# Shaping a minibinder for a DUF721 protein

A tyrosine sits in a loop of a bacterial DUF721 domain-containing protein, just past a pair of prolines. Its aromatic ring, some nearby strands and a helix of mixed charged and greasy side chains make up the site studied here.

Target sequence: MRKTKKELQRYVNELCELAQQLFPGAKVRVKPPYETEDADIIVELPSDWRGGTARQRDILIRRKLDILMETGYDILVFIEKPNRRKVSGDGTKKAKTKAAR

Starting minibinder, 91 residues: QIFSFRELFREVFFEFFKKKFLSSEENPEERLKRQYSLMTFYENVSEKFFALLRKGYSAEEAFKKLISSDEVSPEEKIFLKYVLKKYKKLQ

Here is the predicted structure of the unmutated complex.
Amino acid sequence: MRKTKKELQRYVNELCELAQQLFPGAKVRVKPPYETEDADIIVELPSDWRGGTARQRDILIRRKLDILMETGYDILVFIEKPNRRKVSGDGTKKAKTKAAR
Amino acid sequence: QIFSFRELFREVFFEFFKKKFLSSEENPEERLKRQYSLMTFYENVSEKFFALLRKGYSAEEAFKKLISSDEVSPEEKIFLKYVLKKYKKLQ
Repeated sequence: MRKTKKELQRYVNELCELAQQLFPGAKVRVKPPYETEDADIIVELPSDWRGGTARQRDILIRRKLDILMETGYDILVFIEKPNRRKVSGDGTKKAKTKAAR
Repeated sequence: QIFSFRELFREVFFEFFKKKFLSSEENPEERLKRQYSLMTFYENVSEKFFALLRKGYSAEEAFKKLISSDEVSPEEKIFLKYVLKKYKKLQ
């Protein structure tokens, strides 16, 4: 199967819609690939999200694997929990963000 | 030379699971189920690691955090320790 930007975008959109269904209220963003994958999807959970994400993550992973096996599009999906605690000095990224504000 | 953690993780995945992944089974459907289960395992652990890299953690910090985490299965920890071992040999 030949890769095209139009087909990639259709599968990315499908995964974004699935993520929104699995995580109501999540902010879903698409990012350029970080390494060798075709696209990255960032699912930022709402600040009031309670409980785990394992079942939803498994459903997303299953669908992205189906897409990979049938089409060759390698789309990564990252689930980001909101930072609910004020914790300074945990990493360079967080320290850098705090310094900018 | 450009280093890639995705290539390193994939290399270790095949070292760990090549025999299971390619083993002949009597039932093709059971073989496919096993292959999907192994790929799901790989995707879960690798994406946890890459999520930390995207947040700005160093590779060593990401390995340490995941290997000590109660939310990472023992099997995932064994896999990560092997990736870490290979990573250190490349340093």

All structures and binding changes below were computed, not measured. Each trial made one or two swaps in the template, meaning the best design so far, and was judged against it.

## Trial 1: Y36F

The starting binder could not be placed reliably on the target, so its Tyr36, in helix 2, had no known partners. Removing the hydroxyl to give phenylalanine reduced predicted binding. The variant's position was also uncertain, leaving no contacts to explain the loss.

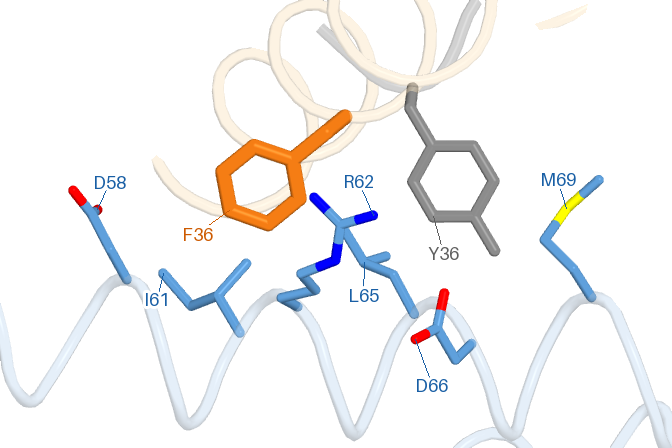
Y36F, with the old side chain gray, the new one orange, and target residues including Arg62, Leu65 and Asp66 blue. In every panel, a dashed line is a polar contact in that particular model; a bond that most other predictions lack is treated as absent in the text.

## Trial 2: A51S

Serine added a hydroxyl to the binder's Ala51, another helix 2 residue without assigned contacts. Predicted binding was essentially unchanged. The complex remained ill defined, and the swap was not kept.

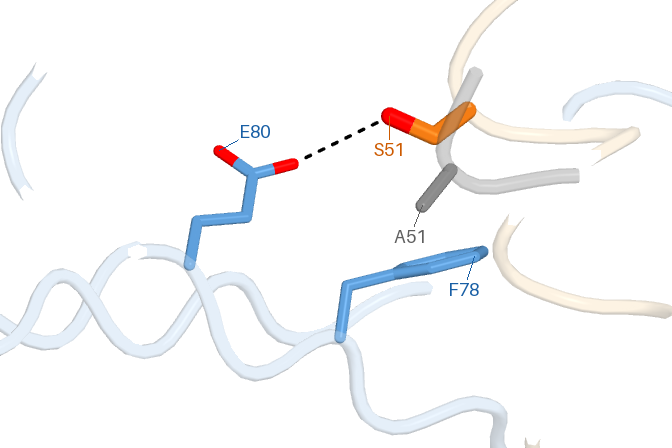
A51S beside target Phe78 and Glu80.

## Trial 3: E47D+S69Y

The binder's Glu47 in helix 2 was shortened to aspartate, and its loop residue Ser69 became tyrosine. Neither had known partners. The pair ranked worse, and with no dependable structure, the loss could not be traced to either swap.

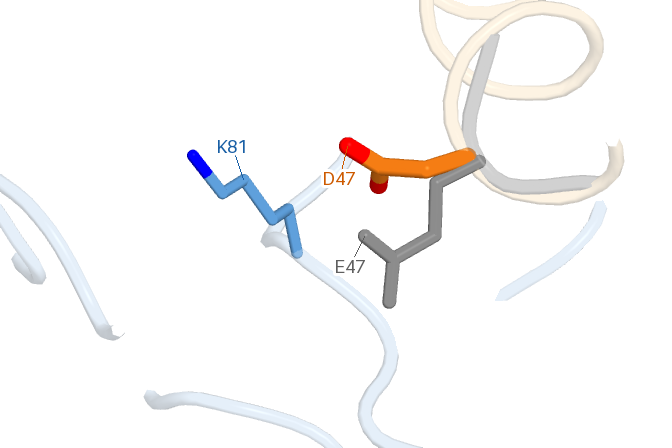
E47D with target Lys81, the old binder superimposed on the new pose.

## Trial 4: F50M+A51Q

In binder helix 2, Phe50 became a flexible methionine and Ala51 a longer, polar glutamine. Their earlier contacts were unknown. Predicted binding improved, and this design became the template.

The binder now had a well-defined position. Met50 nestled among the target's Tyr34, Glu35, Leu76 and Phe78, while Gln51 lay against target Phe78 and hydrogen-bonded to the backbone of Ile79. A pliable chain may have fitted this patch better than a rigid ring, and an amide suits exposed strand backbone, but neither swap was tested alone.

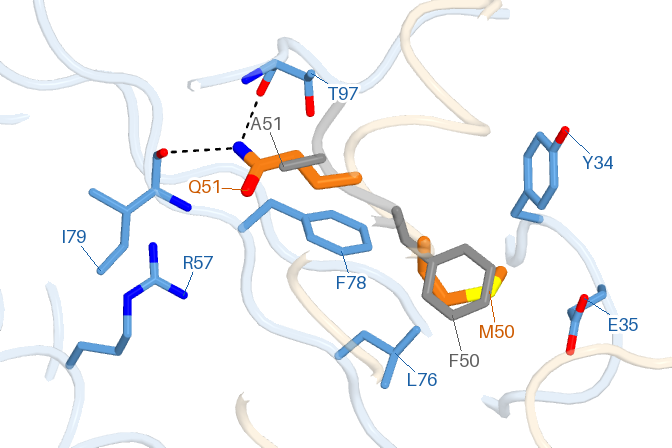
F50M+A51Q among target Tyr34, Leu76, Phe78 and Ile79.

## Trial 5: E43D+E47F

The binder's Glu43 became aspartate and its Glu47 phenylalanine. Both glutamates had formed salt bridges with target Lys64. Glu43 also touched the target's Ile61 and Leu65, and Glu47 hydrogen-bonded to its Val77 backbone.

The modelled interaction got much weaker, and the binder lost its defined position. Shortening one acid and removing the other may have left Lys64 poorly paired, though the swaps' effects could not be separated.

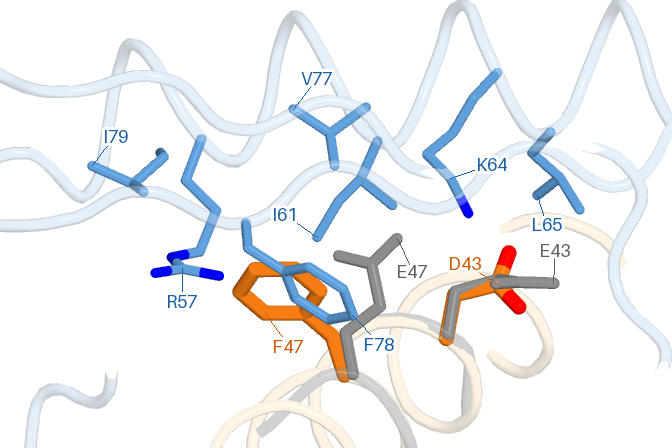
E43D+E47F overlaid on the earlier pose, near target Ile61, Lys64 and Val77.

## Trial 6: F5M

Methionine replaced Phe5 in binder helix 1, a residue whose backbone hydrogen-bonded to target Glu35. The variant ranked far worse and could not be placed with confidence. A backbone contact does not explain that, although the ring may have helped hold the binder's own helices together.

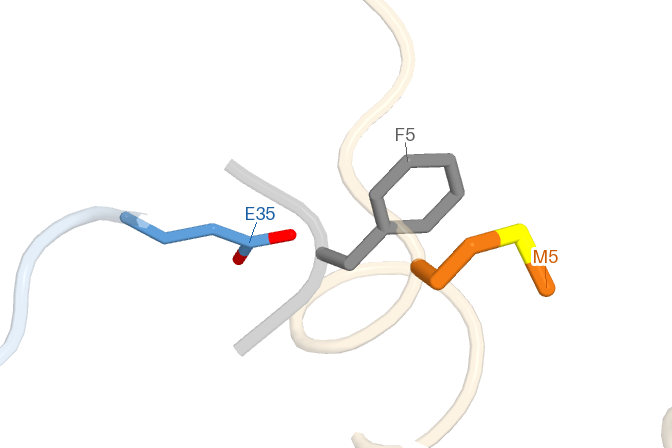
F5M next to target Glu35.

## Trial 7: R6H

The neighbouring binder residue, Arg6, became histidine. It had rested against the target's Glu35 and Leu76, bonded to Glu35 through its own backbone, and formed a salt bridge with target Asp74.

Predicted binding fell sharply, and no reliable arrangement remained. Histidine's short, stiff ring perhaps fitted poorly here; the lost charge need not have been the cause.

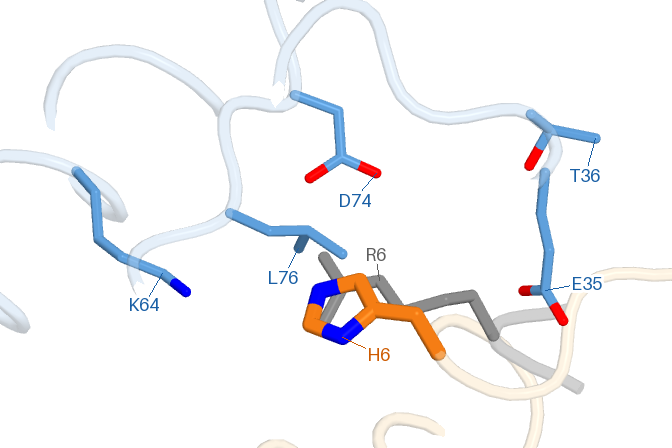
R6H with target Glu35, Asp74 and Leu76.

## Trial 8: E43L

Leucine took the place of binder Glu43, which paired with the target's Lys64 and touched its Ile61 and Leu65, but also sat near its negatively charged Asp74. The design ranked about the same, so the template stayed.

Leucine kept the contacts with Ile61 and Leu65. Greasy contact and relief from repulsion plausibly made up for the missing salt bridge.

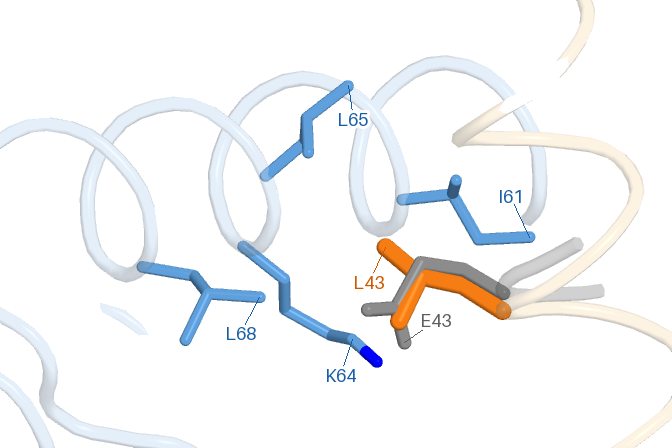
E43L facing target Ile61, Lys64 and Leu65.

## Trial 9: S4E+R54H

Binder Ser4, a loop residue hydrogen-bonded to target Glu35 and Thr36, became glutamate. Binder Arg54 in helix 2, which lay against target Tyr34 and Phe78 and paired with Asp40, became histidine.

The result was far inferior by the score, with no trustworthy placement. An acid beside Glu35 could have been repelled, and histidine may have fallen short of Asp40. Either or both could have been responsible.

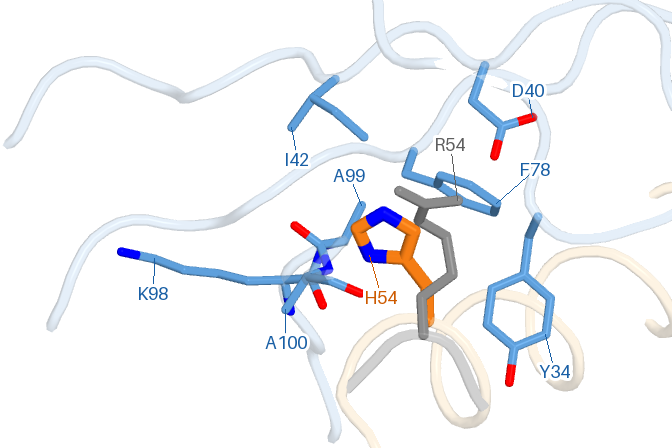
R54H overlaid on the earlier pose, with target Tyr34, Asp40 and Phe78.

## Trial 10: S4Y+E43I

Tyrosine replaced binder Ser4 beside the target's Glu35 and Thr36, and isoleucine replaced binder Glu43 opposite its Ile61, Lys64 and Leu65. Predicted binding was greatly reduced, and the binder's position became uncertain.

Since leucine had been tolerated at position 43, suspicion fell on the bulky tyrosine. However, isoleucine branches closer to the backbone and could also have contributed.

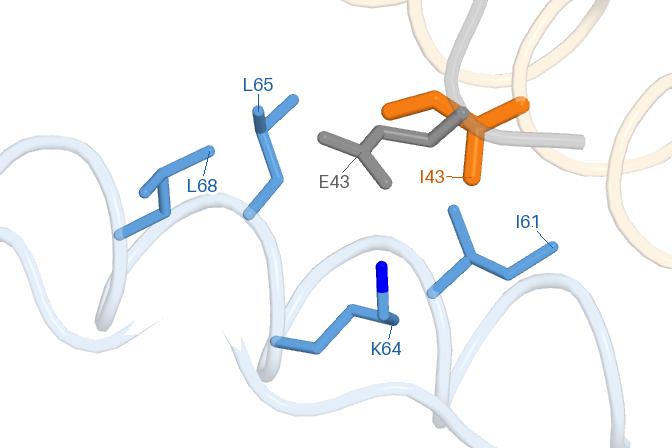
E43I near target Ile61, Lys64 and Leu65.

## Trial 11: T40V

Thr40 in binder helix 2 leaned on target Ile61. Valine kept its shape while exchanging a hydroxyl for a methyl group. The modelled interaction got much stronger, making this the new template.

Val40 rested against target Arg62 instead. The binder's Tyr36 gained contact with target Asp66 and its Glu47 with target Leu76, while its Arg10 lost a salt bridge to target Asp74. A nonpolar side chain probably sat more comfortably along the target helix, since burying a hydroxyl without a partner is costly.

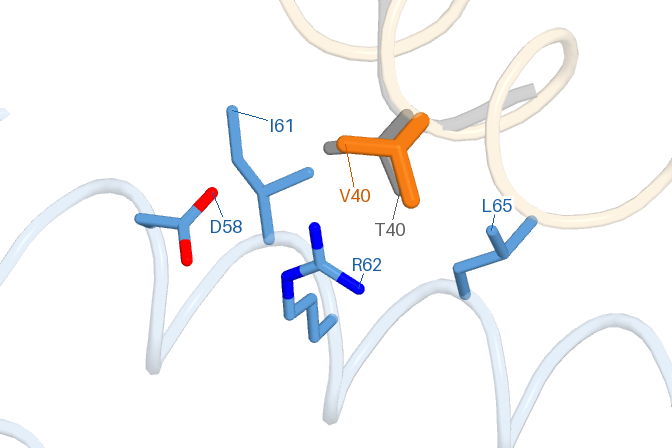
T40V against target Ile61, Arg62 and Leu65.

## Trial 12: L53Q+R54L

Binder Leu53, which touched target Tyr34, became glutamine, and binder Arg54 became leucine. The arginine had contacted the target's Lys31, Tyr34 and Phe78, bonded to its Pro32 backbone and paired with its Asp40.

This pair ranked far worse. Gln53 only grazed Tyr34, while Leu54 kept the aromatic contacts without the polar ones. Thinner cover for Tyr34 and the missing polar links were both plausible causes.

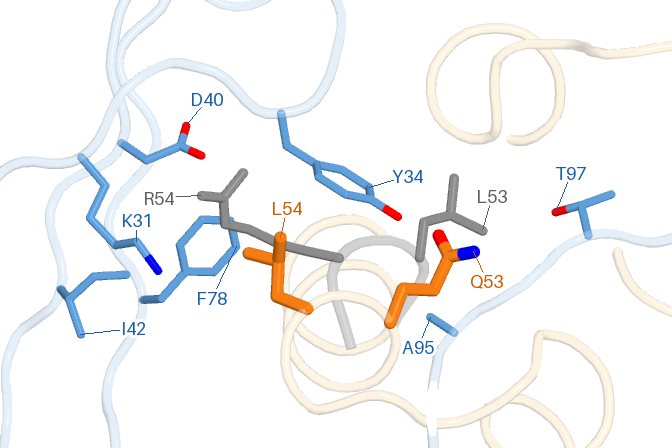
L53Q+R54L around target Tyr34, Asp40 and Phe78.

## Trial 13: N44G+M50I

Glycine replaced Asn44 in binder helix 2, which hydrogen-bonded to target Arg57 and touched Ile61. Isoleucine replaced binder Met50 amid the target's Tyr34, Glu35, Leu76 and Phe78. Together the swaps were expected to reduce affinity.

Gly44 hardly reached the target, Ile50 retained only the aromatic neighbours, and binder Glu47 lost its bond to the target backbone. Both new residues seemed too short, and glycine may also have loosened the helix.

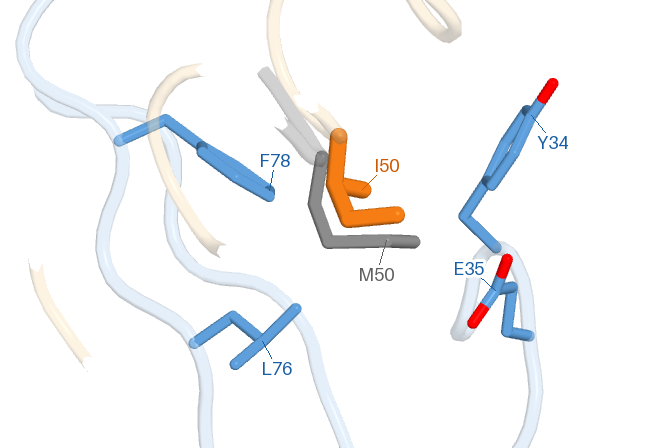
M50I among target Tyr34, Glu35, Leu76 and Phe78.

## Trial 14: S4L

Binder Ser4, still hydrogen-bonded to target Glu35 and Thr36, was changed on its own to leucine. Predicted binding dropped steeply, and the complex was no longer well defined. Together with the glutamate and tyrosine variants, this suggested that the spot needed a small hydrogen-bonding side chain.

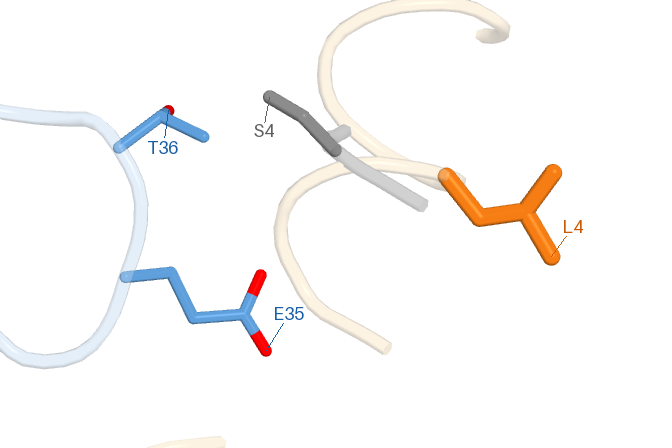
S4L beside target Glu35 and Thr36.

## Trial 15: N44W

Tryptophan replaced binder Asn44, the hydrogen-bond partner of target Arg57 and a neighbour of Ile61. The variant was inferior by the score.

The ring lay against the target's Arg57 and Arg101, but the hydrogen bonds vanished. Other contacts shifted too: binder Val40 gained some, while binder Arg6, Tyr36 and Met39 lost some. Extra bulk apparently could not replace a well-placed amide.

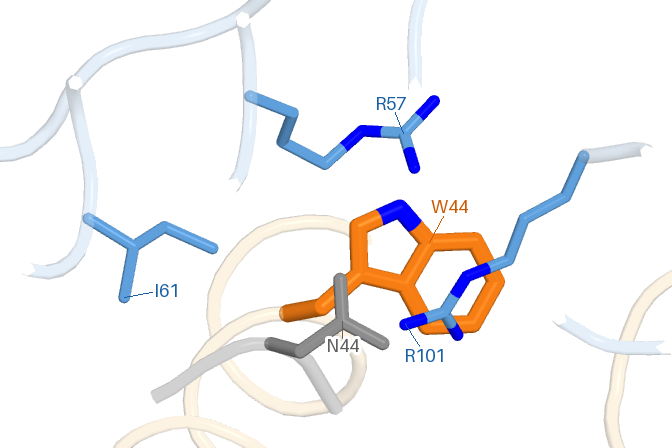
N44W with target Arg57, Ile61 and Arg101, the old binder superimposed on the new pose.

## Trial 16: E47D

Binder Glu47 was shortened to aspartate. In this template it formed salt bridges with the target's Arg57 and Lys64, touched its Leu76 and bonded to its Val77 backbone. The swap was expected to enhance affinity and was carried forward.

Asp47 gave up Arg57 but kept the Lys64 salt bridge and the links to Leu76 and Val77. A shorter acid may have held these partners with less flexibility to lose. The same swap had been part of the losing pair in trial 3, where S69Y or the different template could have accounted for the outcome.

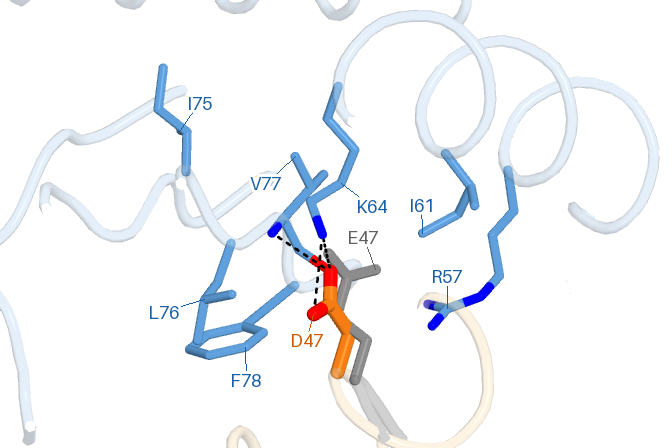
E47D near target Arg57, Lys64, Leu76 and Val77.

## Trial 17: R6L+R54Y

The binder's Arg6 became leucine and its Arg54 tyrosine. They had formed salt bridges with target Asp74 and Asp40, respectively, and both touched the loop carrying target Tyr34. Predicted binding barely moved, and the template was retained.

Leu6 kept the backbone bond to target Glu35 and touched Glu37. Tyr54 spread across the target's Lys31, Tyr34, Asp40, Ile42 and Phe78. Broader packing may have compensated for the salt bridges, or one swap's gain may have masked the other's loss.

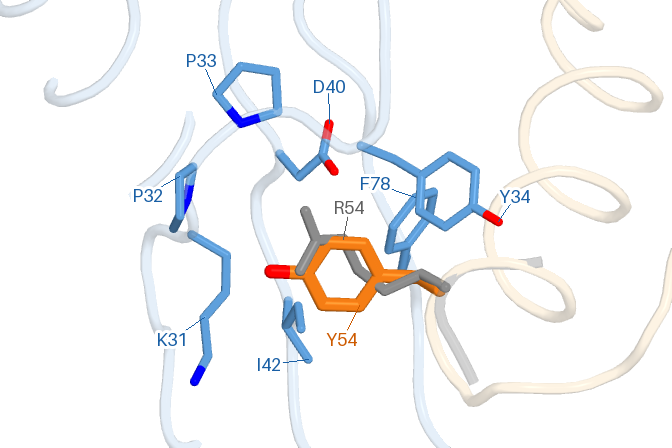
R54Y among target Lys31, Tyr34, Asp40, Ile42 and Phe78.

## Trial 18: Y36E

Glutamate replaced binder Tyr36, which stretched over the target's Arg62, Leu65, Asp66 and Met69 and hydrogen-bonded to Asp66 and the Arg62 backbone. The modelled interaction became far weaker.

Glu36 offered only a salbridge-type charge pairing with Arg62, apparently a poor return for the ring's packing and hydrogen bonds. The earlier loss with phenylalanine hinted that the hydroxyl mattered too, although those structures were uncertain.

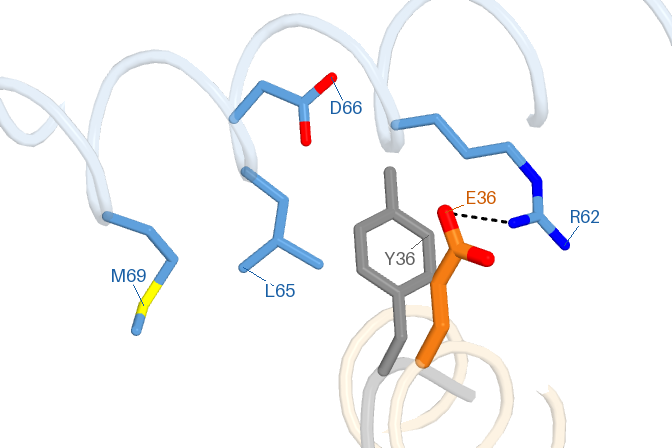
Y36E facing target Arg62, Leu65, Asp66 and Met69.

## Trial 19: K48M

Lys48 in binder helix 2, lying against the similarly charged target Arg57, became neutral methionine. The ranking was effectively level, and the swap was not adopted. Met48 only brushed Arg57, so any relief from repulsion may have been offset by lost contact.

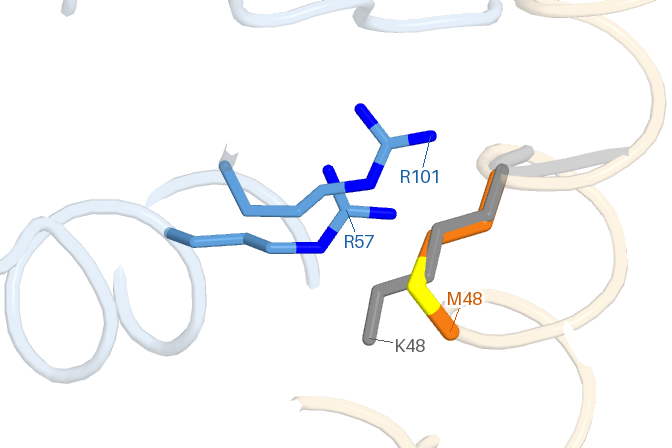
K48M with target Arg57 and Arg101.

## The final design: T40V+E47D+F50M+A51Q

The best design came from trial 16. It ranked far better than the start and had a confidently predicted interface.

Final sequence: QIFSFRELFREVFFEFFKKKFLSSEENPEERLKRQYSLMVFYENVSDKFMQLLRKGYSAEEAFKKLISSDEVSPEEKIFLKYVLKKYKKLQ

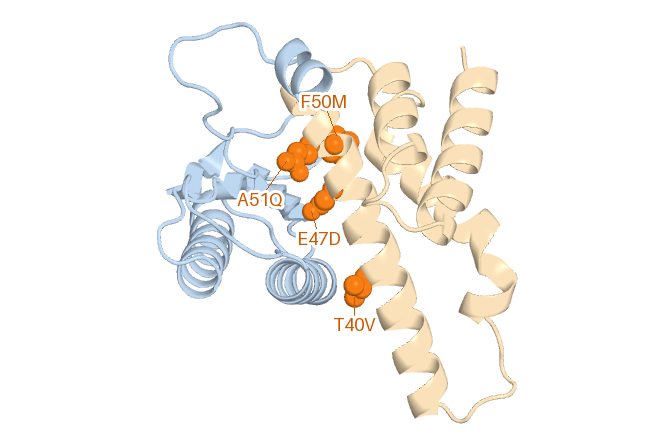
The final complex, with the target pale blue, the binder pale orange and the side chains that differ from the start as orange spheres.

## What this target wants

The predictions favored a binder whose second helix ran from the target's helix across to its strands. At the helical end, they preferred tyrosine at binder position 36, for both packing and hydrogen bonding, and a small nonpolar valine at 40. In the middle, they favored asparagine at 44 for target Arg57 and a short acid at 47 for target Lys64. Around target Tyr34 and Phe78, methionine at 50 and glutamine at 51 helped as a pair, accompanied by leucine at 53 and a large side chain at 54. Near target Glu35, the model preferred a small serine at binder position 4 and phenylalanine at 5.

Binder positions 43 and 48 tolerated leucine and methionine, respectively, and several salt bridges appeared replaceable. The predictions argued against bulk at position 4, histidine at 6, tryptophan at 44, and trading the broadly packed ring at 36 for a charge pair.